# Fitting a nanobody to the loops of a cupin protein

The target, a cupin type-2 domain-containing protein, presents a chemically mixed site built mostly from loops. Prolines, valines and aromatic rings lie among charged side chains and exposed backbone groups. A binder has to cover the nonpolar parts without stranding polar groups that would otherwise bond to water.

Target sequence: MSDVLREARATVVKVRPEREMMTTQRLPYFVGISAGTAGATGLSMYMVVVPPGGHAEPHFHADYETANFQLEGRIETRYGPGLRESVITEAGDFLFIPPGVPHQPFNLDDARPARAIVARNHPDEHERVVPYDPAADA

Starting nanobody (VHH) sequence: EVQLVESGGGLVQPGGSLTLSCAASGFTFSLAGMAWYRQAPGKKRELVAGVDQAGVAVYMDSVKGRFTISRDNAKNSVYLQMNSLRAEDTAVYYCAALYWDGGWKTYWGQGTLVTVSS

Computed backbone of the complex, before any changes:
Amino acid sequence: MSDVLREARATVVKVRPEREMMTTQRLPYFVGISAGTAGATGLSMYMVVVPPGGHAEPHFHADYETANFQLEGRIETRYGPGLRESVITEAGDFLFIPPGVPHQPFNLDDARPARAIVARNHPDEHERVVPYDPAADA
Amino acid sequence: EVQLVESGGGLVQPGGSLTLSCAASGFTFSLAGMAWYRQAPGKKRELVAGVDQAGVAVYMDSVKGRFTISRDNAKNSVYLQMNSLRAEDTAVYYCAALYWDGGWKTYWGQGTLVTVSS
Repeated sequence: MSDVLREARATVVKVRPEREMMTTQRLPYFVGISAGTAGATGLSMYMVVVPPGGHAEPHFHADYETANFQLEGRIETRYGPGLRESVITEAGDFLFIPPGVPHQPFNLDDARPARAIVARNHPDEHERVVPYDPAADA
Repeated sequence: EVQLVESGGGLVQPGGSLTLSCAASGFTFSLAGMAWYRQAPGKKRELVAGVDQAGVAVYMDSVKGRFTISRDNAKNSVYLQMNSLRAEDTAVYYCAALYWDGGWKTYWGQGTLVTVSS
């Protein structure tokens, strides 16, 4: 028992991302904690950069939670059926997005990037998404 | 160039079954979230079923228990098995892919018609 636990015991890992993990994409993601970088089994954590005037397409996550902490800039997140609701986050704000809730983030500043830490209760370094068409709930 | 090509639509009687297929090319399929949408005449396009990159599926309430979405990453394909079809399932069915390419981007197929009629 103790020898097996000693051999399987996880250890403290520091990660300093130097490069983006997704080599096939020019990405604003810096993977921090994941199964691949730290041996995580239940969570992941990235720094995401939304370029000036940038936005993502509408989407939702089937089975995991998302928690954001805004570091820099302003992001408008449109959410819910038809993306009719919105919330703006600035440096120091936390944002929670439950699974199944459609959302679309926008950086409305044409000159400056926005930065946030994103954490999820799954360990994969790649975001999992389902495409959402807001016209379906308009 | 990203392409999504749906097939398998047709005319079927109520209570019948069809399997829709969507063959994908021009991107790394295993990195995309996939969905089937449908649009009936005079109605808005609606989500039928979705499946993420890990195979986790969601369904609209009216098709739960009747439809099954699946993906085969080796064949770059997503499928919709439709059982116990009803007249209200008559629609053009569209395959959608959400893929990361400098940002999440959505791609759509041209659609395949399913008609449920006696």

All structures and outcomes here are computed rather than measured, with each effect judged by how a structure prediction model scores the interface. Numbering is sequential along each chain and follows no antibody scheme. Mutations are always in the binder, and each trial is compared with the template, the best design so far.

## Trial 1: Q53Y/V56H

In CDR2, Gln53 hydrogen-bonds to the target backbone at Glu127 and Val129 and rests against Arg128, while Val56 covers target Ala62 and Asp63. The variant is inferior by the score.

Tyr53 bonds to the backbone of target His126 instead, and His56 bonds to target Asp63 and Arg128. Other contacts appear too, but binder Asp52 loses its salt bridge to target Arg128. The gains probably fail to repay the loss of that bridge and the original backbone bonds.

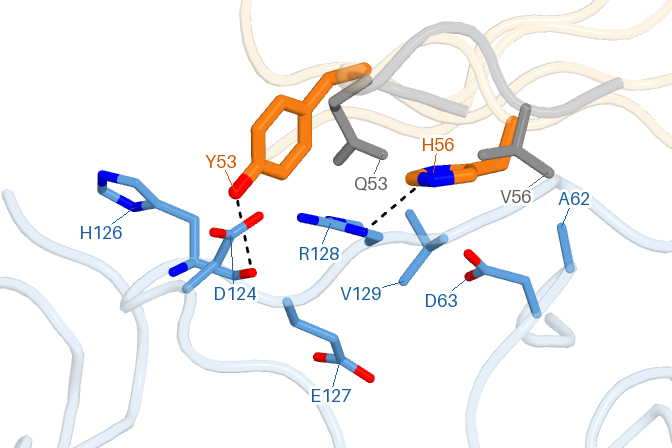
Q53Y/V56H near target Asp63, His126 and Arg128, with old side chains in gray, new ones in orange and target residues in blue. Throughout, dashed lines are the polar contacts of just the one model drawn; a bond that most other predictions lack is treated as absent in the text.

## Trial 2: G33S/Q53S

Gly33 in CDR1 grazes target Val129 and Pro131, close to where Gln53 bonds to the target backbone. Serine at both positions is predicted to be very harmful.

The model cannot place this binder reliably, so there are no new contacts to interpret. Serine may crowd the space at position 33, fall short of the backbone at position 53, or both.

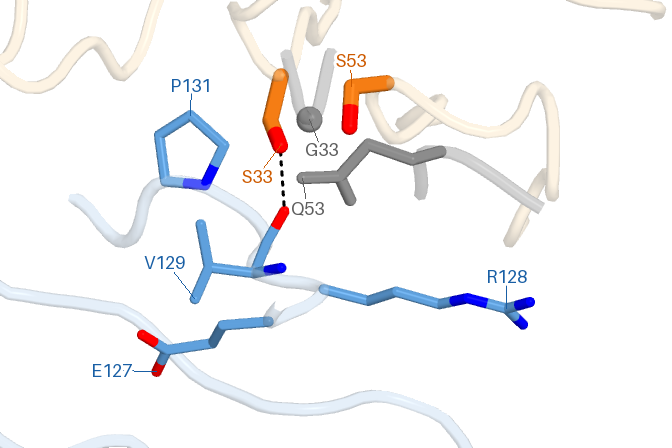
G33S/Q53S beside target Glu127, Arg128, Val129 and Pro131.

## Trial 3: V56H/T106K

Val56 lies against target Ala62 and Asp63, and Thr106 in CDR3 makes only glancing contact with target Glu57 and Pro131. This pair underperforms in silico.

Lys106 reaches target Glu57 without forming a salt bridge, and His56 keeps contact with Asp63 but gives up Ala62. That loss also occurs in trial 1, which suggests that valine suits the small nonpolar patch better, although neither trial isolates V56H.

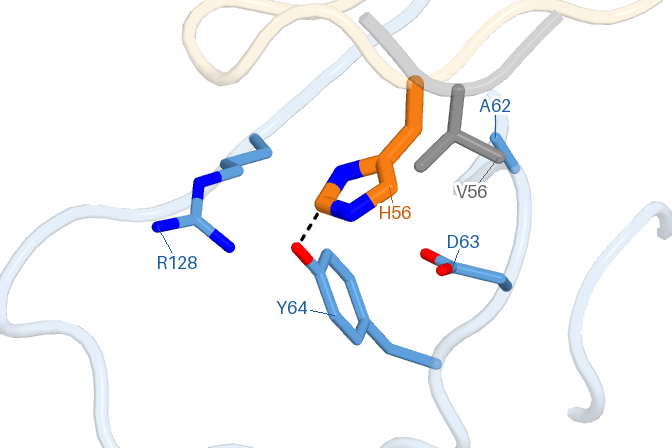
V56H with target Ala62, Asp63, Tyr64 and Arg128.

## Trial 4: V58L/G102H

Val58 in CDR2 sits on target Phe60 and Ala62, while Gly102 in CDR3 brushes target Arg26. Together the mutations are predicted to destabilize the complex.

Both new residues keep the same partners, so the contacts do not explain the result.

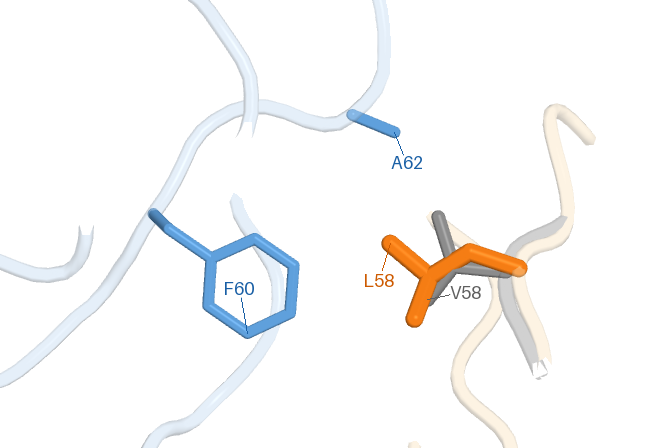
V58L against target Phe60 and Ala62.

## Trial 5: A35Y/W104K

Ala35 in CDR1 meets target Pro131. Trp104 in CDR3 lies across target Glu127 and Val129 and hydrogen-bonds to the glutamate. The variant is far inferior by the score.

No dependable binding geometry emerges. Tyrosine may be too large for alanine's place, and lysine, though opposite in charge to glutamate, lacks tryptophan's broad nonpolar face. Either could be responsible.

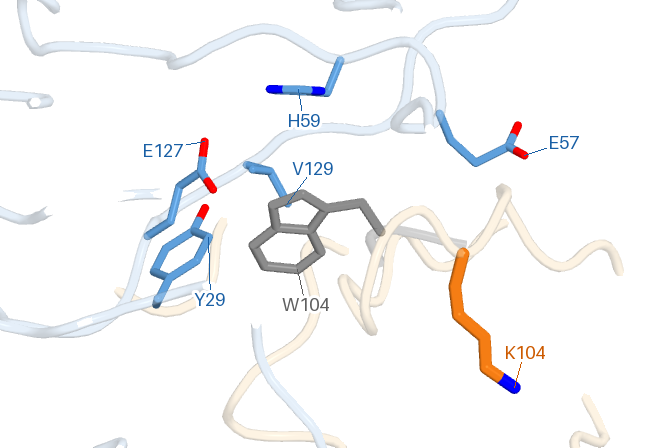
W104K overlaid on the template's pose, near target Glu57, Glu127 and Val129.

## Trial 6: G33Y/T106N

Gly33 and Thr106 both skim target Pro131, with the glycine also near target Val129 and the threonine near Glu57. In silico, the variant underperforms by a wide margin.

Its position on the target is uncertain. A glycine with few contacts need not mark an empty pocket: it may be what lets the two chains approach closely. The share due to Asn106 is unknown.

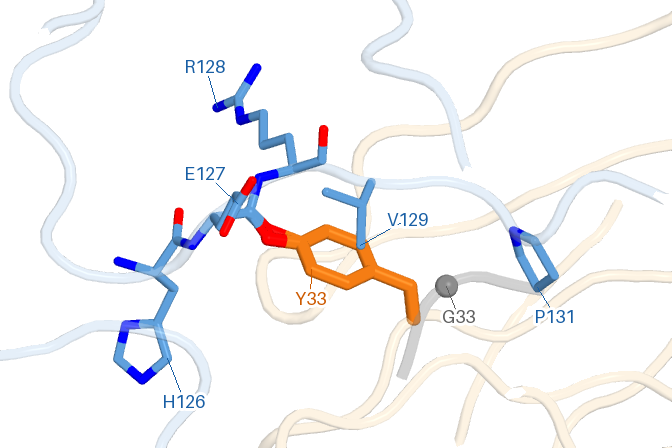
G33Y with target His126 through Val129 and Pro131.

## Trial 7: G33S/W100Y

Trp100 in CDR3 covers target Leu27 and Pro28, a separate patch from the one that Gly33 lightly touches at Val129 and Pro131. The combination is predicted to destabilize the complex severely.

The modelled arrangement is too uncertain to read. G33S is shared with trial 2 and is therefore a suspect, which leaves tyrosine at position 100 hard to judge.

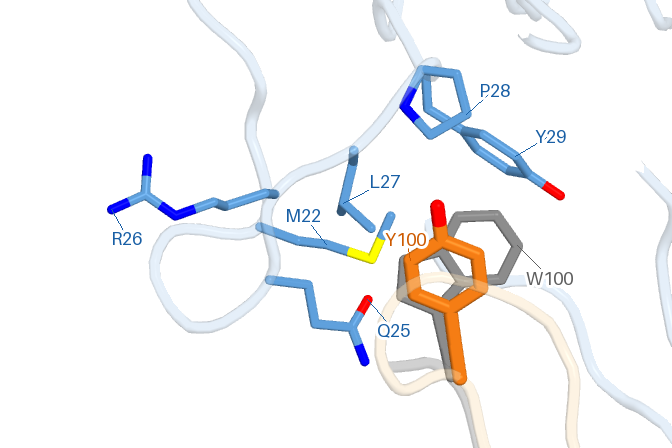
W100Y laid onto the template's pose, beside target Gln25, Leu27 and Pro28.

## Trial 8: G50K/T106I

Gly50 in CDR2 just reaches target Val130, and Thr106 has faint contact with target Glu57 and Pro131. These mutations are predicted to be strongly harmful.

The model settles on no trustworthy complex. Lysine may force bulk and an unpaired charge into a tight nonpolar spot, though isoleucine's lack of a hydroxyl could also matter.

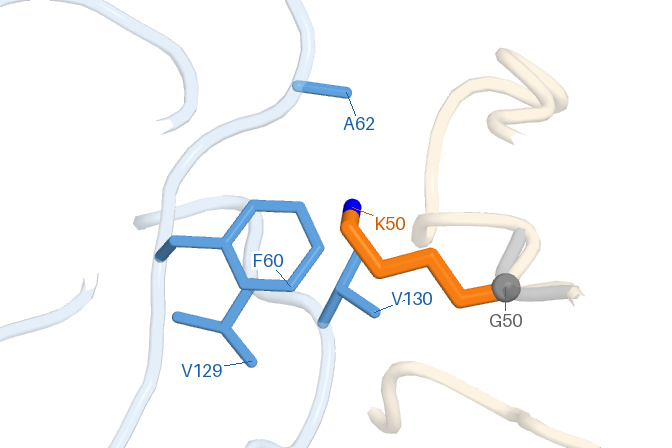
G50K superimposed on the template's pose, with target Phe60, Ala62 and Val130.

## Trial 9: G33S/W100H

Gly33, at the fringe of target Val129 and Pro131, again becomes serine, while histidine replaces the tryptophan on target Leu27 and Pro28. By the score, the result is greatly inferior.

Again the binder has no reliable placement. Every variant with a side chain at position 33 has fared this way, whatever the accompanying mutation. This points to a need for glycine's small size or backbone freedom, without proving it.

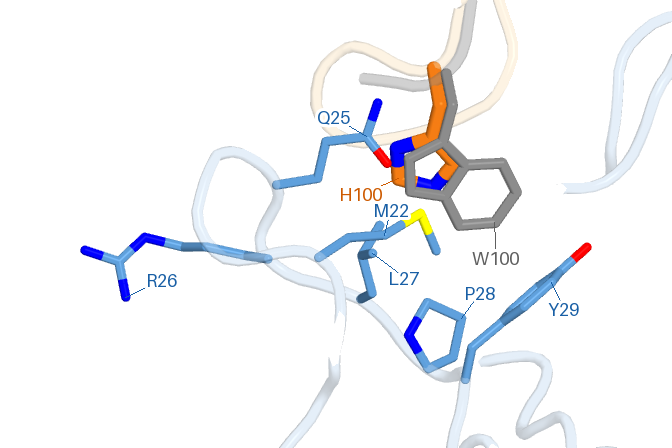
W100H set on the template's pose, near target Gln25, Leu27 and Pro28.

## Trial 10: A35S/V58N

Ala35 contacts target Pro131, and Val58 contacts target Phe60 and Ala62. The variant underperforms badly in silico.

Its interface cannot be modelled with confidence. Both mutations put polar groups where nonpolar surfaces met, and the likely cost is stripping water from those groups without supplying new hydrogen-bond partners.

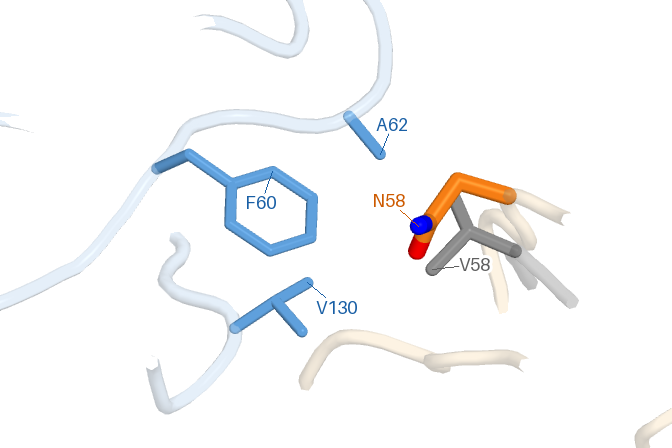
V58N beside target Phe60, Ala62 and Val130.

## Trial 11: G50R/L98I

Gly50 lies at the edge of target Val130, while Leu98 in CDR3 nestles among target Glu57, His59, Val129 and Pro131. The pair is predicted to destabilize the complex greatly.

No credible docking results. As in trial 8, a long cation at position 50 may not fit. Isoleucine, which branches closer to the backbone than leucine, may also fill its pocket poorly.

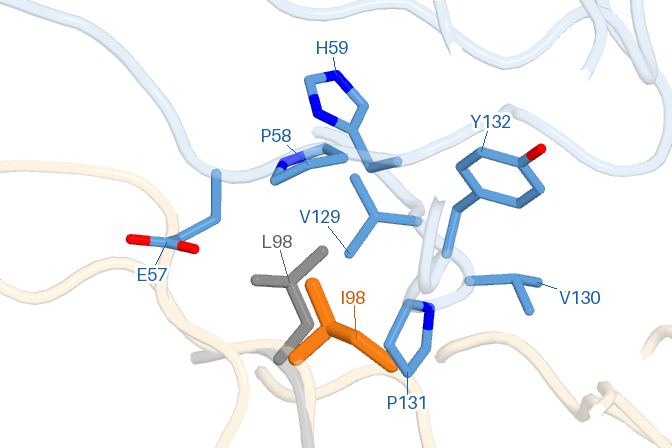
L98I overlaid on the template's pose, among target Glu57, His59, Val129 and Pro131.

## Trial 12: M34A/W100F

Met34 in CDR1 has marginal contact with target Val130 and Pro131, and Trp100 rests on target Leu27 and Pro28. The variant outperforms the template in silico, and both mutations are carried forward.

Phe100 lies against target Gln25 and Leu27, while Ala34 remains peripheral. The smaller ring may sit better on this loop, or alanine may let CDR1 settle differently. The trial cannot separate these effects.

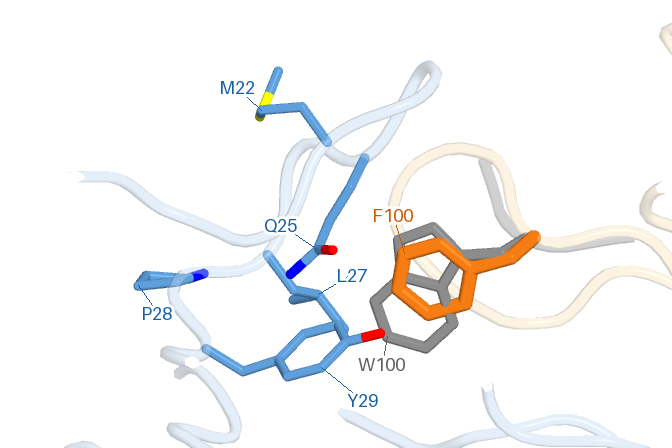
W100F with target Gln25, Leu27 and Pro28.

## Trial 13: Q53N/L98M

Gln53 bonds to the backbone of target Glu127 and Val129, and Leu98 occupies the hollow between target Glu57, His59, Val129 and Pro131. The mutations are predicted to be helpful, and both join the template.

Asn53 preserves the backbone bonds, Met98 keeps leucine's partners, and binder Leu31 gains contact with target His126. Flexible, unbranched methionine may fit the hollow more closely, but the shorter amide could also contribute.

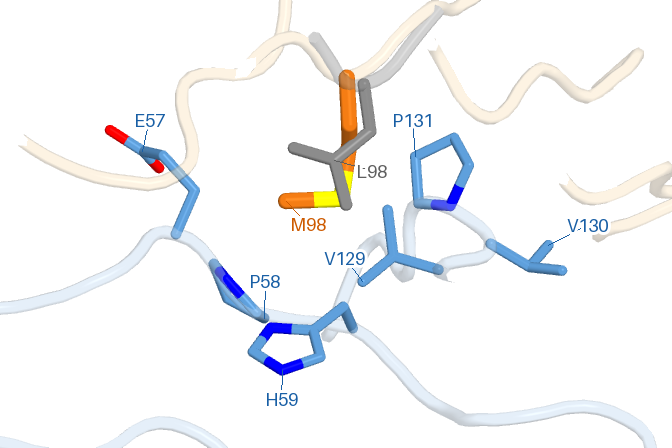
L98M amid target Glu57, His59, Val129 and Pro131.

## Trial 14: A34M/M98V

Ala34, in slight contact with target Val129 through Pro131, reverts to methionine. Met98, which spans from target Glu57 and His59 to Val129 and Pro131, becomes valine. The variant is far inferior by the score, so the template stands.

Val98 touches target Val129, Val130 and Pro131 but loses Glu57 and His59, although binder Trp104 picks up Glu57. Valine seems too short to bridge the two target segments. Met34 stays peripheral, yet may share the blame.

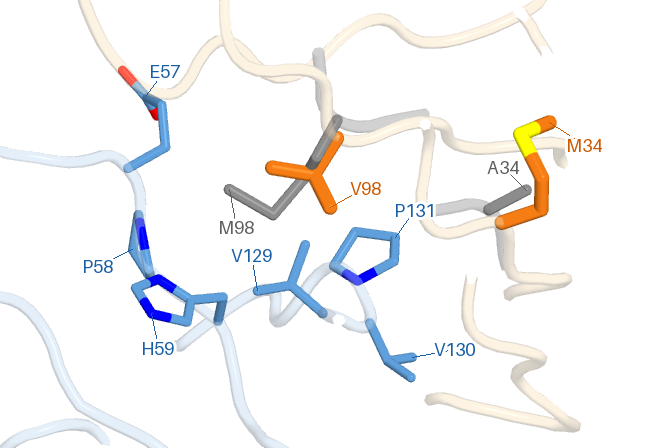
A34M/M98V with target Glu57 through His59 and Val129 through Pro131.

## Trial 15: N53Q/T106Q

Asn53 bonds to the backbone of target Glu127 and Val129, and in this template Thr106 leans on target Glu57. The pair is predicted to stabilize the complex and becomes the template.

Gln106 hydrogen-bonds to the target backbone at Pro58 and Tyr132, contacts Glu57 and Pro131, and bonds to Glu57 through its own backbone. Binder Met98 gains target Pro58. Meanwhile, Gln53 lacks the bond to target Glu127, and binder Leu31 leaves His126. The new bonds at position 106 offer a plausible explanation, though that mutation is not tested alone.

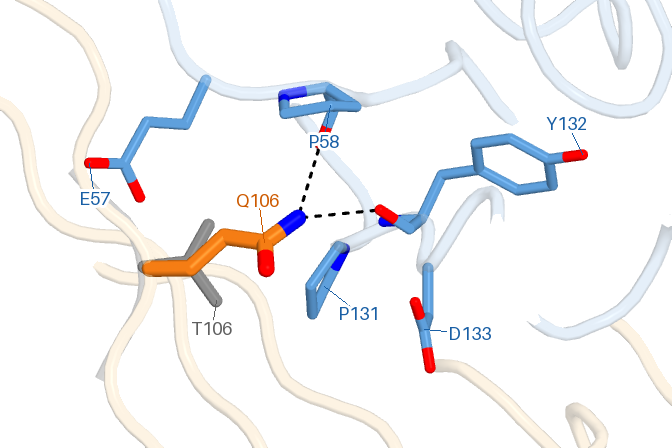
T106Q beside target Glu57, Pro58, Pro131 and Tyr132.

## Trial 16: D101Y/Q106R

Asp101 in CDR3 has no consistent target partner, whereas Gln106 links the target backbone at Pro58 and Tyr132. The variant is predicted to be harmful and is not kept.

Arg106 retains the bonds to target Glu57 and Tyr132 but loses the one to Pro58. Tyr101 only grazes target Gln25, and binder Phe100 loses a contact with target Pro28. Glutamine's amide probably matches the spacing of the backbone groups better than the longer arginine does.

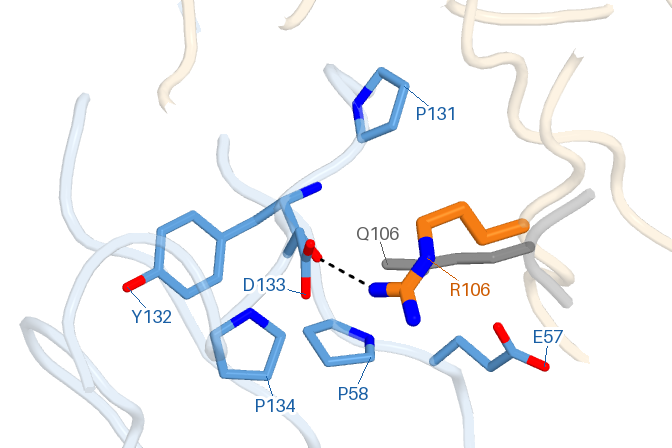
Q106R near target Glu57, Pro58, Pro131 and Tyr132.

## The resulting design

The best design comes from trial 15. It carries M34A/L98M/W100F/T106Q, with position 53 back at its original glutamine. It is far superior to the start by the score, and its interface is predicted with confidence.

Final sequence: EVQLVESGGGLVQPGGSLTLSCAASGFTFSLAGAAWYRQAPGKKRELVAGVDQAGVAVYMDSVKGRFTISRDNAKNSVYLQMNSLRAEDTAVYYCAAMYFDGGWKQYWGQGTLVTVSS

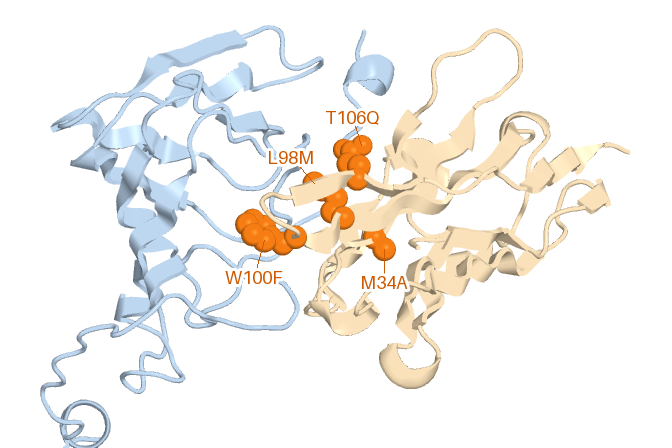
The whole final complex, with the target in pale blue, the binder in pale orange and side chains that differ from the start as orange spheres.

## What this target wants from a binder

The predictions favor a CDR3 that joins the target's Glu57 to His59 segment with its Val129 to Tyr132 segment. That calls for a long, flexible nonpolar side chain at binder position 98 and a glutamine at 106 to bond with exposed backbone. Aromatic residues extend the interface, with Phe100 on target Gln25 to Pro28 and Trp104 over target Glu127 and Val129.

In CDR2, the favored designs have an amide at position 53, Asp52 paired with target Arg128, and compact valines at 56 and 58. The unvaried framework also contributes: Tyr37 bonds to the target backbone, Arg45 pairs with target Asp133, and Leu47 covers target Phe60.

The predictions argue for keeping binder Gly33, Ala35 and Gly50 small. They disfavor long cations at 50, polar replacements at 35, 56 and 58, and side chains that branch near the backbone at 98. Because every trial changes two residues, each of these single-position preferences remains an inference.